# Mutating a nanobody against phosphoglycerate mutase

Our target was phosphoglycerate mutase from Oceanospirillaceae: MPEAAFELICLRHGPTEWNRLKRLQGRHDEPLMPQSRSDFQRLKLPASLDGLAWYSSPLLRARETAQLLGLDAQIAPALIEMDWGDWEGQRITDLRLKDPAGMATMETRGLDLRPPNGESPRQVQQRLTDWAESMRMAGCGRAGALCHKGVIRALLAAACQWDMRGKAPVKLDYRCLQHFAWDGQQWHLRQPNRALEPR

Our starting nanobody, numbered sequentially along the chain, was: QVQLVESGGGLVQPGGSLRLSCAASGFSIEYFYMTWVRQAPGKGPEWIATIEYDGDTYYADSTKGRFTISRDNAKNTLYLQMTSLKPEDTALYYCARSIGGRGGRLKLDYRGPGTQVTVSS

The predicted pose of the binder on its target:
């Protein structure tokens, strides 16, 4: 029976045009902006991560980021971004203008905030946990994950027992590597905000 | 590796003041809630104060108005300014990195060895 933790080193994909426009992307398959491609061509992982097995969200923006970093990443469907459902393509500010009271109510739900036809952060946590447990049971000690802000926030919430109401307990710099561990029972935050290095 | 090292404790008379420091290494305090806790001999730990990464501060009732938590992100150092000290403040004071909550719900993942504060005539 495996007793060791599974270490997961997460990195968010580079910016897309929809990030610039503040449009919720979710499952929408936006490519990286040209500037993001240029920026990531000039970056590399810290040498201490040499030899690490990498997995990527199936979404284009994650796969492209992995490619630009020179990673031979396998696809892990569990790493896909939170499904924002009917809110995809929209800006939070516009949704709030249309229905301020409804949006305020949704925001009180924290981990259970679920856009119509979408996912909640709790559902994202569950699929990440199931995947992490399968990796741990298979004897994988550590892996890298090219993924998304919604995925990383869900992991932070699990690791910190944060209900996603109010301010996050740790200020993440989403340009950085975020190290988590799954021990078979709970998530742990190992090291946030580890910078990539210049090539 | 994460390290927290406290200093500035000592013997002080009632009514006196002390300033405790907590030097952090292996991480940047600017991204975390940082906390002071004290533990008197034979008693459980007591939360004293928390400073959030955006600067908001929270205090236990026992020390509110007398103690001030602050931080210097450039020096990666947390502080506790203590004034109007009482014998009841005698304790081991340690800083800790918080990863959730405040007060009774506070989750700490690293702490220092502490610095002794003794308030006596």
């Amino acid at each position: 029976m495996p007793e060791a933790a599974f270490e997961l080193i997460c990195l968010r994909h580079g910016p897309t045009e929809w990030n610039r426009l503040k449009r919720l992307q979710g499952r929408h398959d936006e490519p990286l902006m040209p500037q993001s491609r240029s920026d990531f061509q000039r970056l590399k992982l810290p040498a201490s991560l040499d030899g690490l097995a990498w997995y990527s969200s199936p979404l284009l923006r994650a796969r492209e980021t992995a490619q630009l970093l020179g990673l031979d990443a396998q696809i892990a469907p569990a790493l896909i971004e939170m499904d924002w459902g009917d809110w995809e393509g929209q800006r939070i500010t516009d949704l709030r203008l249309k229905d301020p009271a409804g949006m305020a109510t949704m925001e009180t739900r924290g981990l259970d905030l679920r856009p119509p036809n979408g996912e909640s952060p709790r559902q994202v946590q569950q699929r990440l946990t199931d995947w992490a447990e399968s990796m741990r049971m298979a004897g994988c000690g550590r892996a890298g994950a090219l993924c998304h802000k919604g995925v990383i926030r869900a992991l932070l919430a699990a690791a910190c027992q944060w209900d996603m109401r109010g301010k996050a307990p740790v200020k993440l710099d989403y340009r950085c590597l975020q190290h988590f561990a799954w021990d078979g029972q709970q998530w742990h935050l190992r090291q946030p905000n580890r910078a990539l290095e210049p090539r | 590796q994460v390290q927290l090292v406290e200093s500035g404790g000592g013997l002080v008379q009632p009514g006196g003041s002390l300033r405790l420091s907590c030097a952090a290494s292996g991480f940047s305090i600017e991204y975390f809630y940082m906390t002071w806790v004290r533990q008197a001999p034979g008693k459980g730990p007591e939360w004293i104060a928390t400073i959030e990464y955006d600067g908001d501060t929270y205090y236990a009732d026992s020390t509110k108005g007398r103690f001030t938590i602050s931080r210097d992100n450039a020096k990666n150092t947390l502080y506790l300014q203590m004034t109007s000290l009482k014998p009841e403040d005698t304790a081991l004071y340690y800083c800790a990195r918080s990863i959730g909550g405040r007060g009774g719900r506070l989750k700490l993942d690293y702490r220092g060895p502490g610095t002794q504060v003794t308030v006596s005539s």

Nothing here was measured in a lab; every structure and every effect was a computed prediction.

## Trial 1: Tyr53Trp + Asp54Ile + Asp109Leu

With these mutations in place, the binder was predicted to fall far short of its parent, the starting design. Tyr53 had lain against target Ala168, Val170 and Lys171, hydrogen-bonding to the Ala168 backbone. Binder Asp54 had formed a salt bridge with target Lys167, while binder Asp109 had no regular partner. Disturbing the first two may have been costly, but no reliable structure emerged to confirm that.

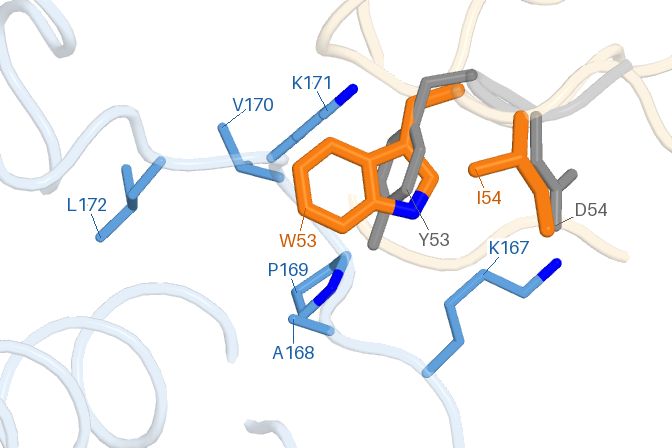
Tyr53Trp + Asp54Ile are overlaid on the parent's pose near target Lys167 and Lys171, with old side chains gray, new ones orange and target residues blue. These views use one predicted model apiece and draw its polar contacts as dashes; the text counts only contacts that most of the models share.

## Trial 2: Tyr33Phe + Arg97Ala

Honestly, this mutant looked like a step backward in the prediction. Binder Tyr33 had hydrogen-bonded to the backbone of target Ala168. Phenylalanine, lacking the hydroxyl, rested on target Pro169 instead, and the binder shifted. The lost bond was a plausible cause, although binder position 97, without a lasting contact in either form, could have acted indirectly.

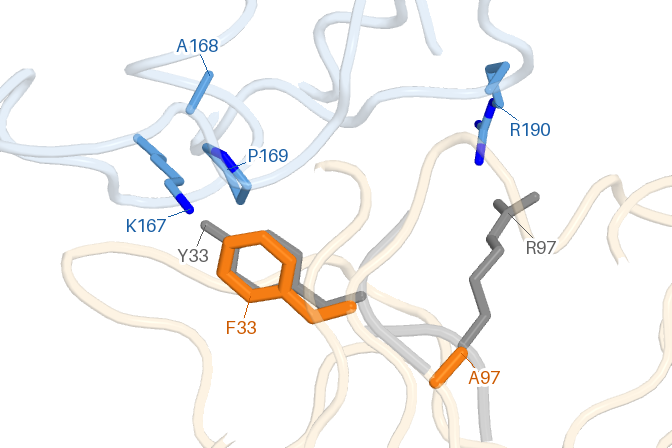
Tyr33Phe + Arg97Ala appear with target Ala168, Pro169 and Arg190.

## Trial 3: Tyr33Trp + Gly103Pro + Lys107Leu

Once the binder acquired these mutations, the complex was expected to be much less stable. Besides changing position 33, they replaced Lys107, which had leaned on target Gln161, and put a rigid proline at a noncontacting CDR3 position. The binder could not be placed reliably, so the responsible change stayed unclear.

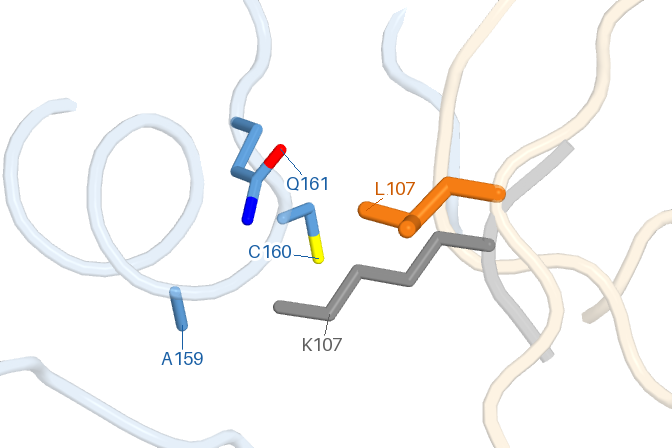
Lys107Leu appears with target Ala159, Cys160 and Gln161.

## Trial 4: Tyr33Val + Lys107Ser

This pair was predicted to strongly disfavor complex formation. Both side chains became shorter, perhaps too short to reach target Ala168 and Gln161, and valine offered no side-chain hydrogen bond. Without a trustworthy pose, that remained an inference.

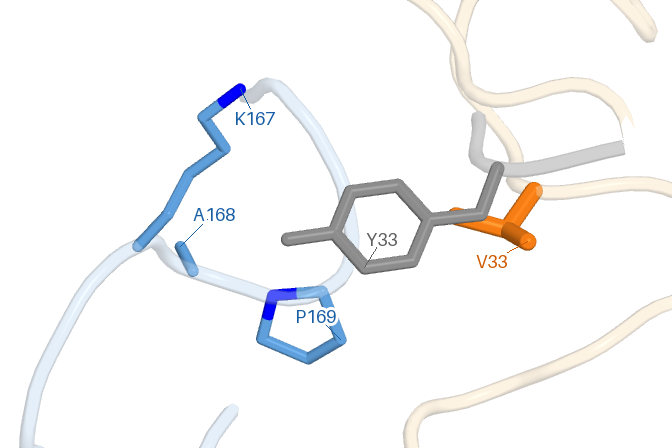
Tyr33Val appears with target Lys167, Ala168 and Pro169.

## Trial 5: Tyr33Trp + Glu52Asp + Ser98Lys

This mutant was classified as affinity-enhancing by the prediction, and it became the parent. Trp33 kept the hydrogen bond to the target's Ala168 backbone and added packing against its Lys167 and Pro169, as suits a broad ring carrying an NH donor. Binder Asp52 preserved the salt bridge to target Lys167, although binder Asp54 stopped packing on that lysine. Lys98, like the serine it replaced, only grazed target Pro169.

The tryptophan offered the most visible explanation, but it was never tested alone. Its presence in trial 3 as well suggested that the accompanying mutations mattered.

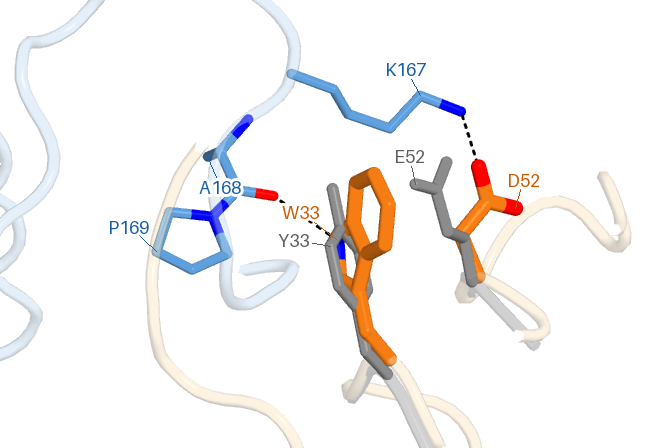
Tyr33Trp + Glu52Asp appear with target Lys167, Ala168 and Pro169.

## Trial 6: Asp52Lys + Asp56Trp

After these mutations, the binder was predicted to bind far more loosely than its new parent. Both aspartates had formed salt bridges with target Lys167. No dependable pose emerged, but offering that lysine a like charge and a bulky ring probably traded attraction for repulsion and crowding.

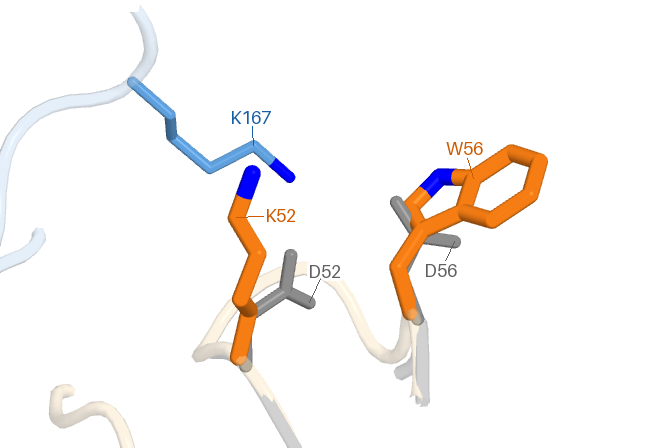
Asp52Lys + Asp56Trp are overlaid on the parent's pose beside target Lys167.

## Trial 7: Asp52Trp + Arg102Asp

Carrying this pair, the binder badly underperformed the parent in the prediction. Tryptophan removed a charge that had paired with target Lys167, whereas binder Arg102 had made no consistent contact. That pointed toward position 52, though the mutant's placement was too uncertain to check.

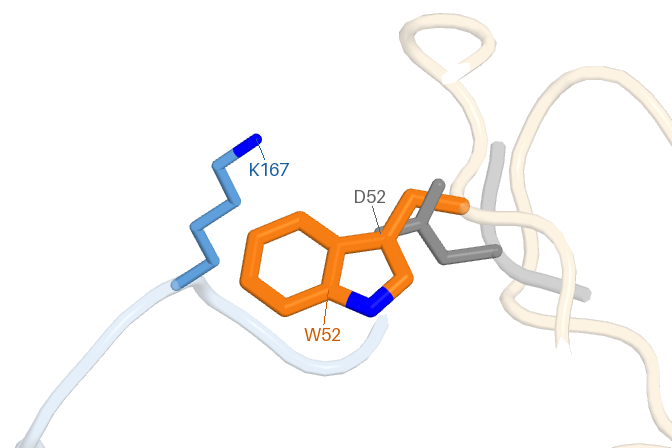
Asp52Trp appears with target Lys167.

## Trial 8: Ile99Met + Leu108Phe

Frankly, this mutant looked like a large computed improvement, and both mutations were carried forward. Ile99 had only brushed target Cys160 and Pro169, but methionine settled against that cysteine. Next door, binder Gly100 gained a backbone-to-backbone hydrogen bond with target Cys160, and binder Phe32 picked up target Leu189.

The flexible, unbranched methionine may have let CDR3 sit closer. Binder position 108 made no persistent contact before or after, although it could have helped shape the loop.

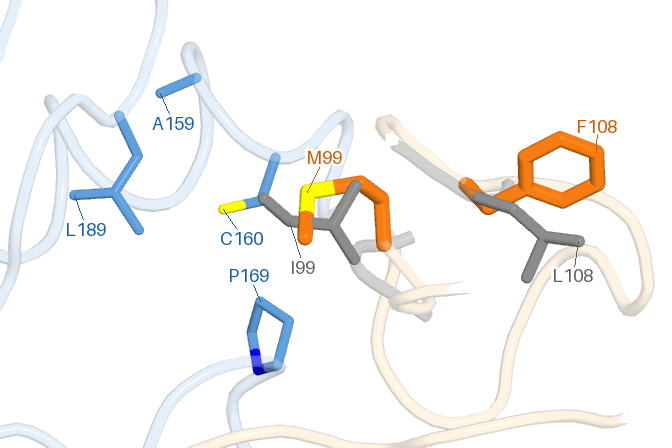
Ile99Met + Leu108Phe appear with target Cys160, Pro169 and Leu189.

## Trial 9: Asp52Arg + Tyr53Phe + Arg97Leu

Given these mutations, the complex was expected to be far less stable than the new parent's. Arginine reversed a charge facing target Lys167. Phenylalanine removed the hydroxyl of Tyr53, which had bonded to the target's Ala168 backbone, while binder Arg97 had merely skimmed target Leu189. The first two changes seemed likelier causes, but there was no credible structure to inspect.

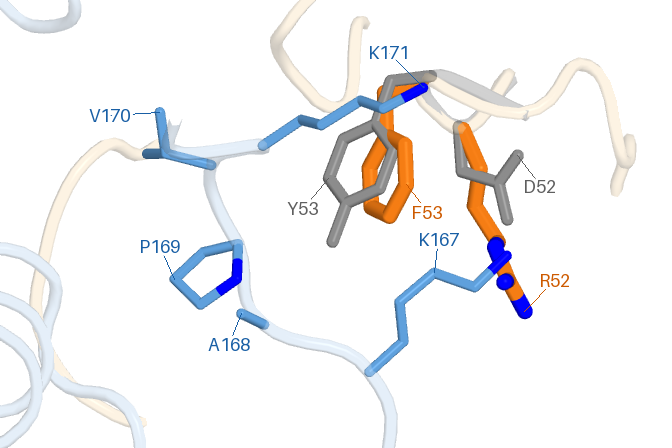
Asp52Arg + Tyr53Phe are overlaid on the parent's pose along target Lys167 to Lys171.

## Trial 10: Tyr31Asp + Trp33Met + Asp52Tyr

In the calculation, this trio heavily disfavored complex formation. Asp31 kept the backbone bond to target Lys171 and hydrogen-bonded to target Asn193, where tyrosine had packed. Met33 retained target Pro169 but lost both Lys167 and Ala168. Tyr52 replaced the salt bridge to target Lys167 with packing, and binder Tyr53 lost contact with that lysine. The weakened grip around it probably contributed.

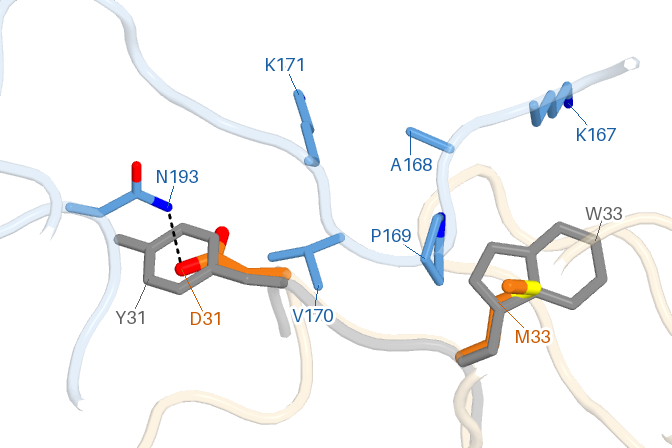
Tyr31Asp + Trp33Met appear with target Lys167 to Lys171 and Asn193.

## Trial 11: Tyr31Val + Gly100Asn

The predicted classification for this mutant was affinity-reducing. Val31 held the backbone bond to target Lys171, its packing moving from target Asn193 onto that lysine. Asn100 lost glycine's backbone bond to target Cys160 and made only glancing contacts. Perhaps that bond needed a close approach that glycine allowed best.

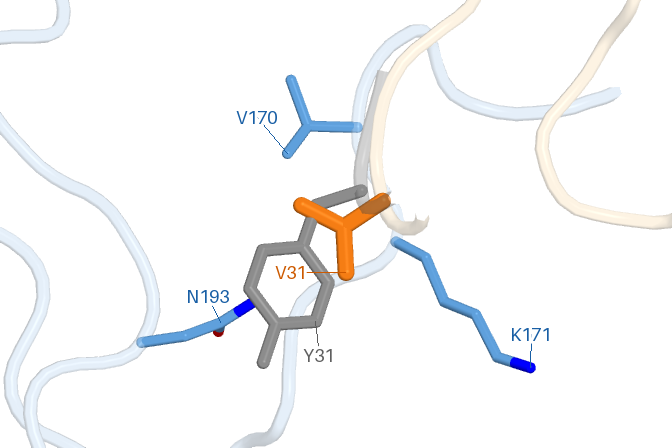
Tyr31Val appears with target Val170, Lys171 and Asn193.

## Trial 12: Trp33Tyr + Gly101Ser

After this pair, modelled binding was much looser. The restored Tyr33 touched target Pro169, but lacked tryptophan's packing on target Lys167 and did not recover its original bond to target Ala168. Binder Asp56 also lost its salt bridge. Ser101, replacing a glycine with only faint contacts, hydrogen-bonded to the target's Trp162 and Arg165 backbone, but those gains apparently could not cover the losses.

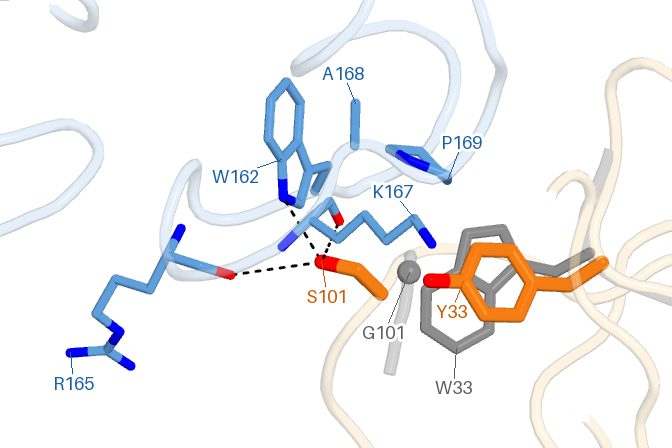
Trp33Tyr + Gly101Ser appear with target Trp162, Arg165, Lys167 and Pro169.

## Trial 13: Phe32Trp + Asp52Glu + Gly100Leu

With these three in place, the binder was predicted to trail the parent by a wide margin. Phe32 had nestled against target Val170, Leu189 and Pro192, and binder Gly100 had bonded to target Cys160. Extra bulk may have disturbed either site, though no convincing pose emerged. Glutamate at 52 seemed less suspect, having reached target Lys167 in the starting design.

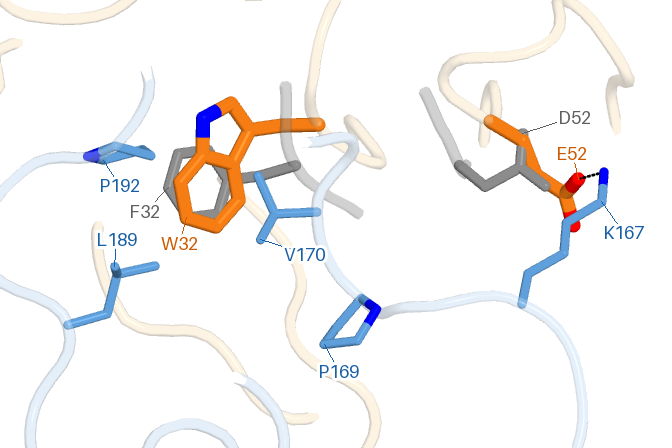
Phe32Trp + Asp52Glu appear with target Lys167, Val170, Leu189 and Pro192.

## Trial 14: Phe32Trp + Gly101Ala

Honestly, the computed result looked like a big step backward. Trp32 kept target Val170 and Leu189 but lost Pro192, and binder Ala101 lost glycine's light contacts. Binder Tyr31 gained packing on target Lys171, yet binder Gly100 lost its bond to target Cys160. Either enlargement might have nudged CDR3 out of position.

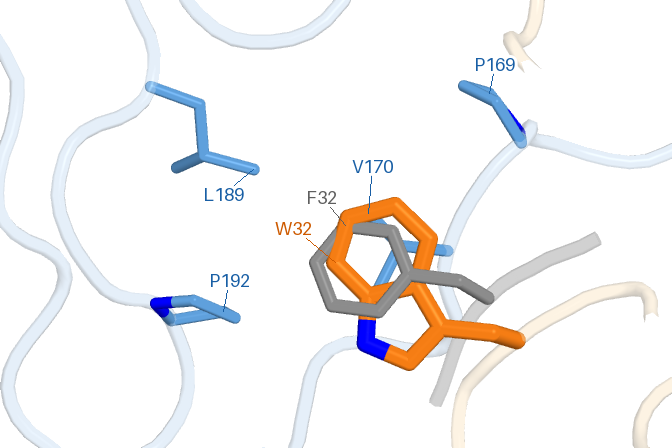
Phe32Trp appears with target Val170, Leu189 and Pro192.

## Trial 15: Trp33Phe + Asp54Glu + Gly100Ala

When the binder acquired these mutations, the predicted complex became far less stable. Phe33 still lay against target Lys167 and Pro169 but had no donor for the target's Ala168 backbone. Binder Glu54 kept its salt bridge. Ala100 packed against target Trp162 and Pro169 while giving up the bond to Cys160. Packing apparently did not replace the missing hydrogen bonds.

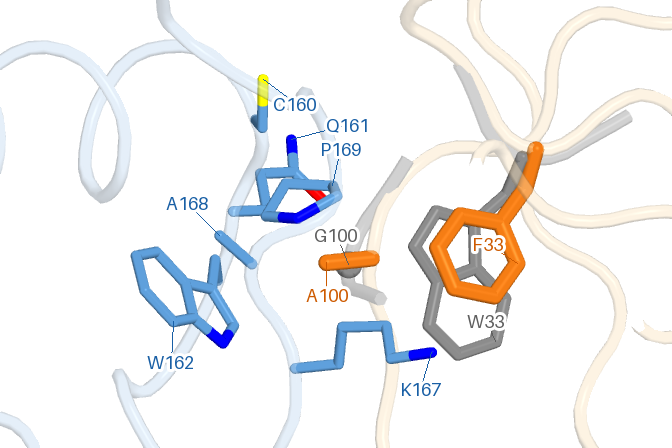
Trp33Phe + Gly100Ala appear with target Cys160, Trp162, Ala168 and Pro169.

## Tyr33Trp + Glu52Asp + Ser98Lys + Ile99Met + Leu108Phe

So the best design combined the mutations of trials 5 and 8. Its interface was confidently modelled, and it was predicted to be far better than the start.

Its sequence was: QVQLVESGGGLVQPGGSLRLSCAASGFSIEYFWMTWVRQAPGKGPEWIATIDYDGDTYYADSTKGRFTISRDNAKNTLYLQMTSLKPEDTALYYCARKMGGRGGRLKFDYRGPGTQVTVSS

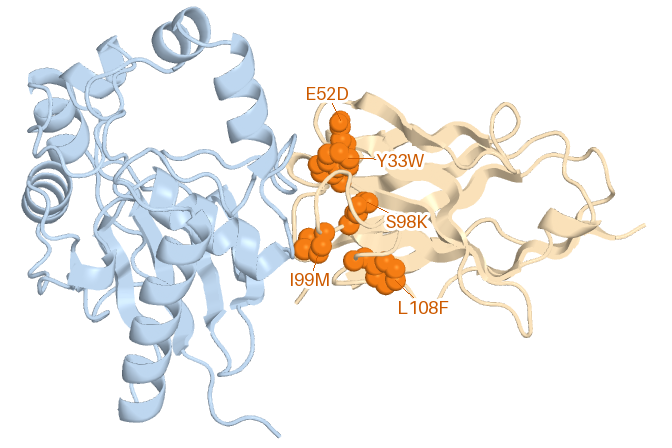
The final complex shows the target in pale blue, the binder in pale orange and the mutated side chains as orange spheres.

## What did this target want?

First, the predictions favored acidic side chains at binder positions 52, 54 and 56, gathered around target Lys167. Every mutant with a basic or aromatic residue at 52 fared much worse.

Second, they favored hydrogen bonds to the target's backbone. Binder Trp33 and Tyr53, both aromatic donors, reached target Ala168 while packing around it. The backbones of binder Tyr31 and Gly100 paired with target Lys171 and Cys160, respectively. The bond at 31 survived side-chain changes, whereas the bond at 100 appeared only with glycine.

Third, they favored well-fitted packing: binder Phe32 on target Val170, Leu189 and Pro192, a flexible Met99 on target Cys160, and a long Lys107 lying against target Gln161 and bonding to its backbone.

Because mutations always came in groups, these individual preferences remained inferences. With that caution, the predictions argued against removing the acids, dropping the aromatic donors, or enlarging binder Phe32, Gly100 or Gly101.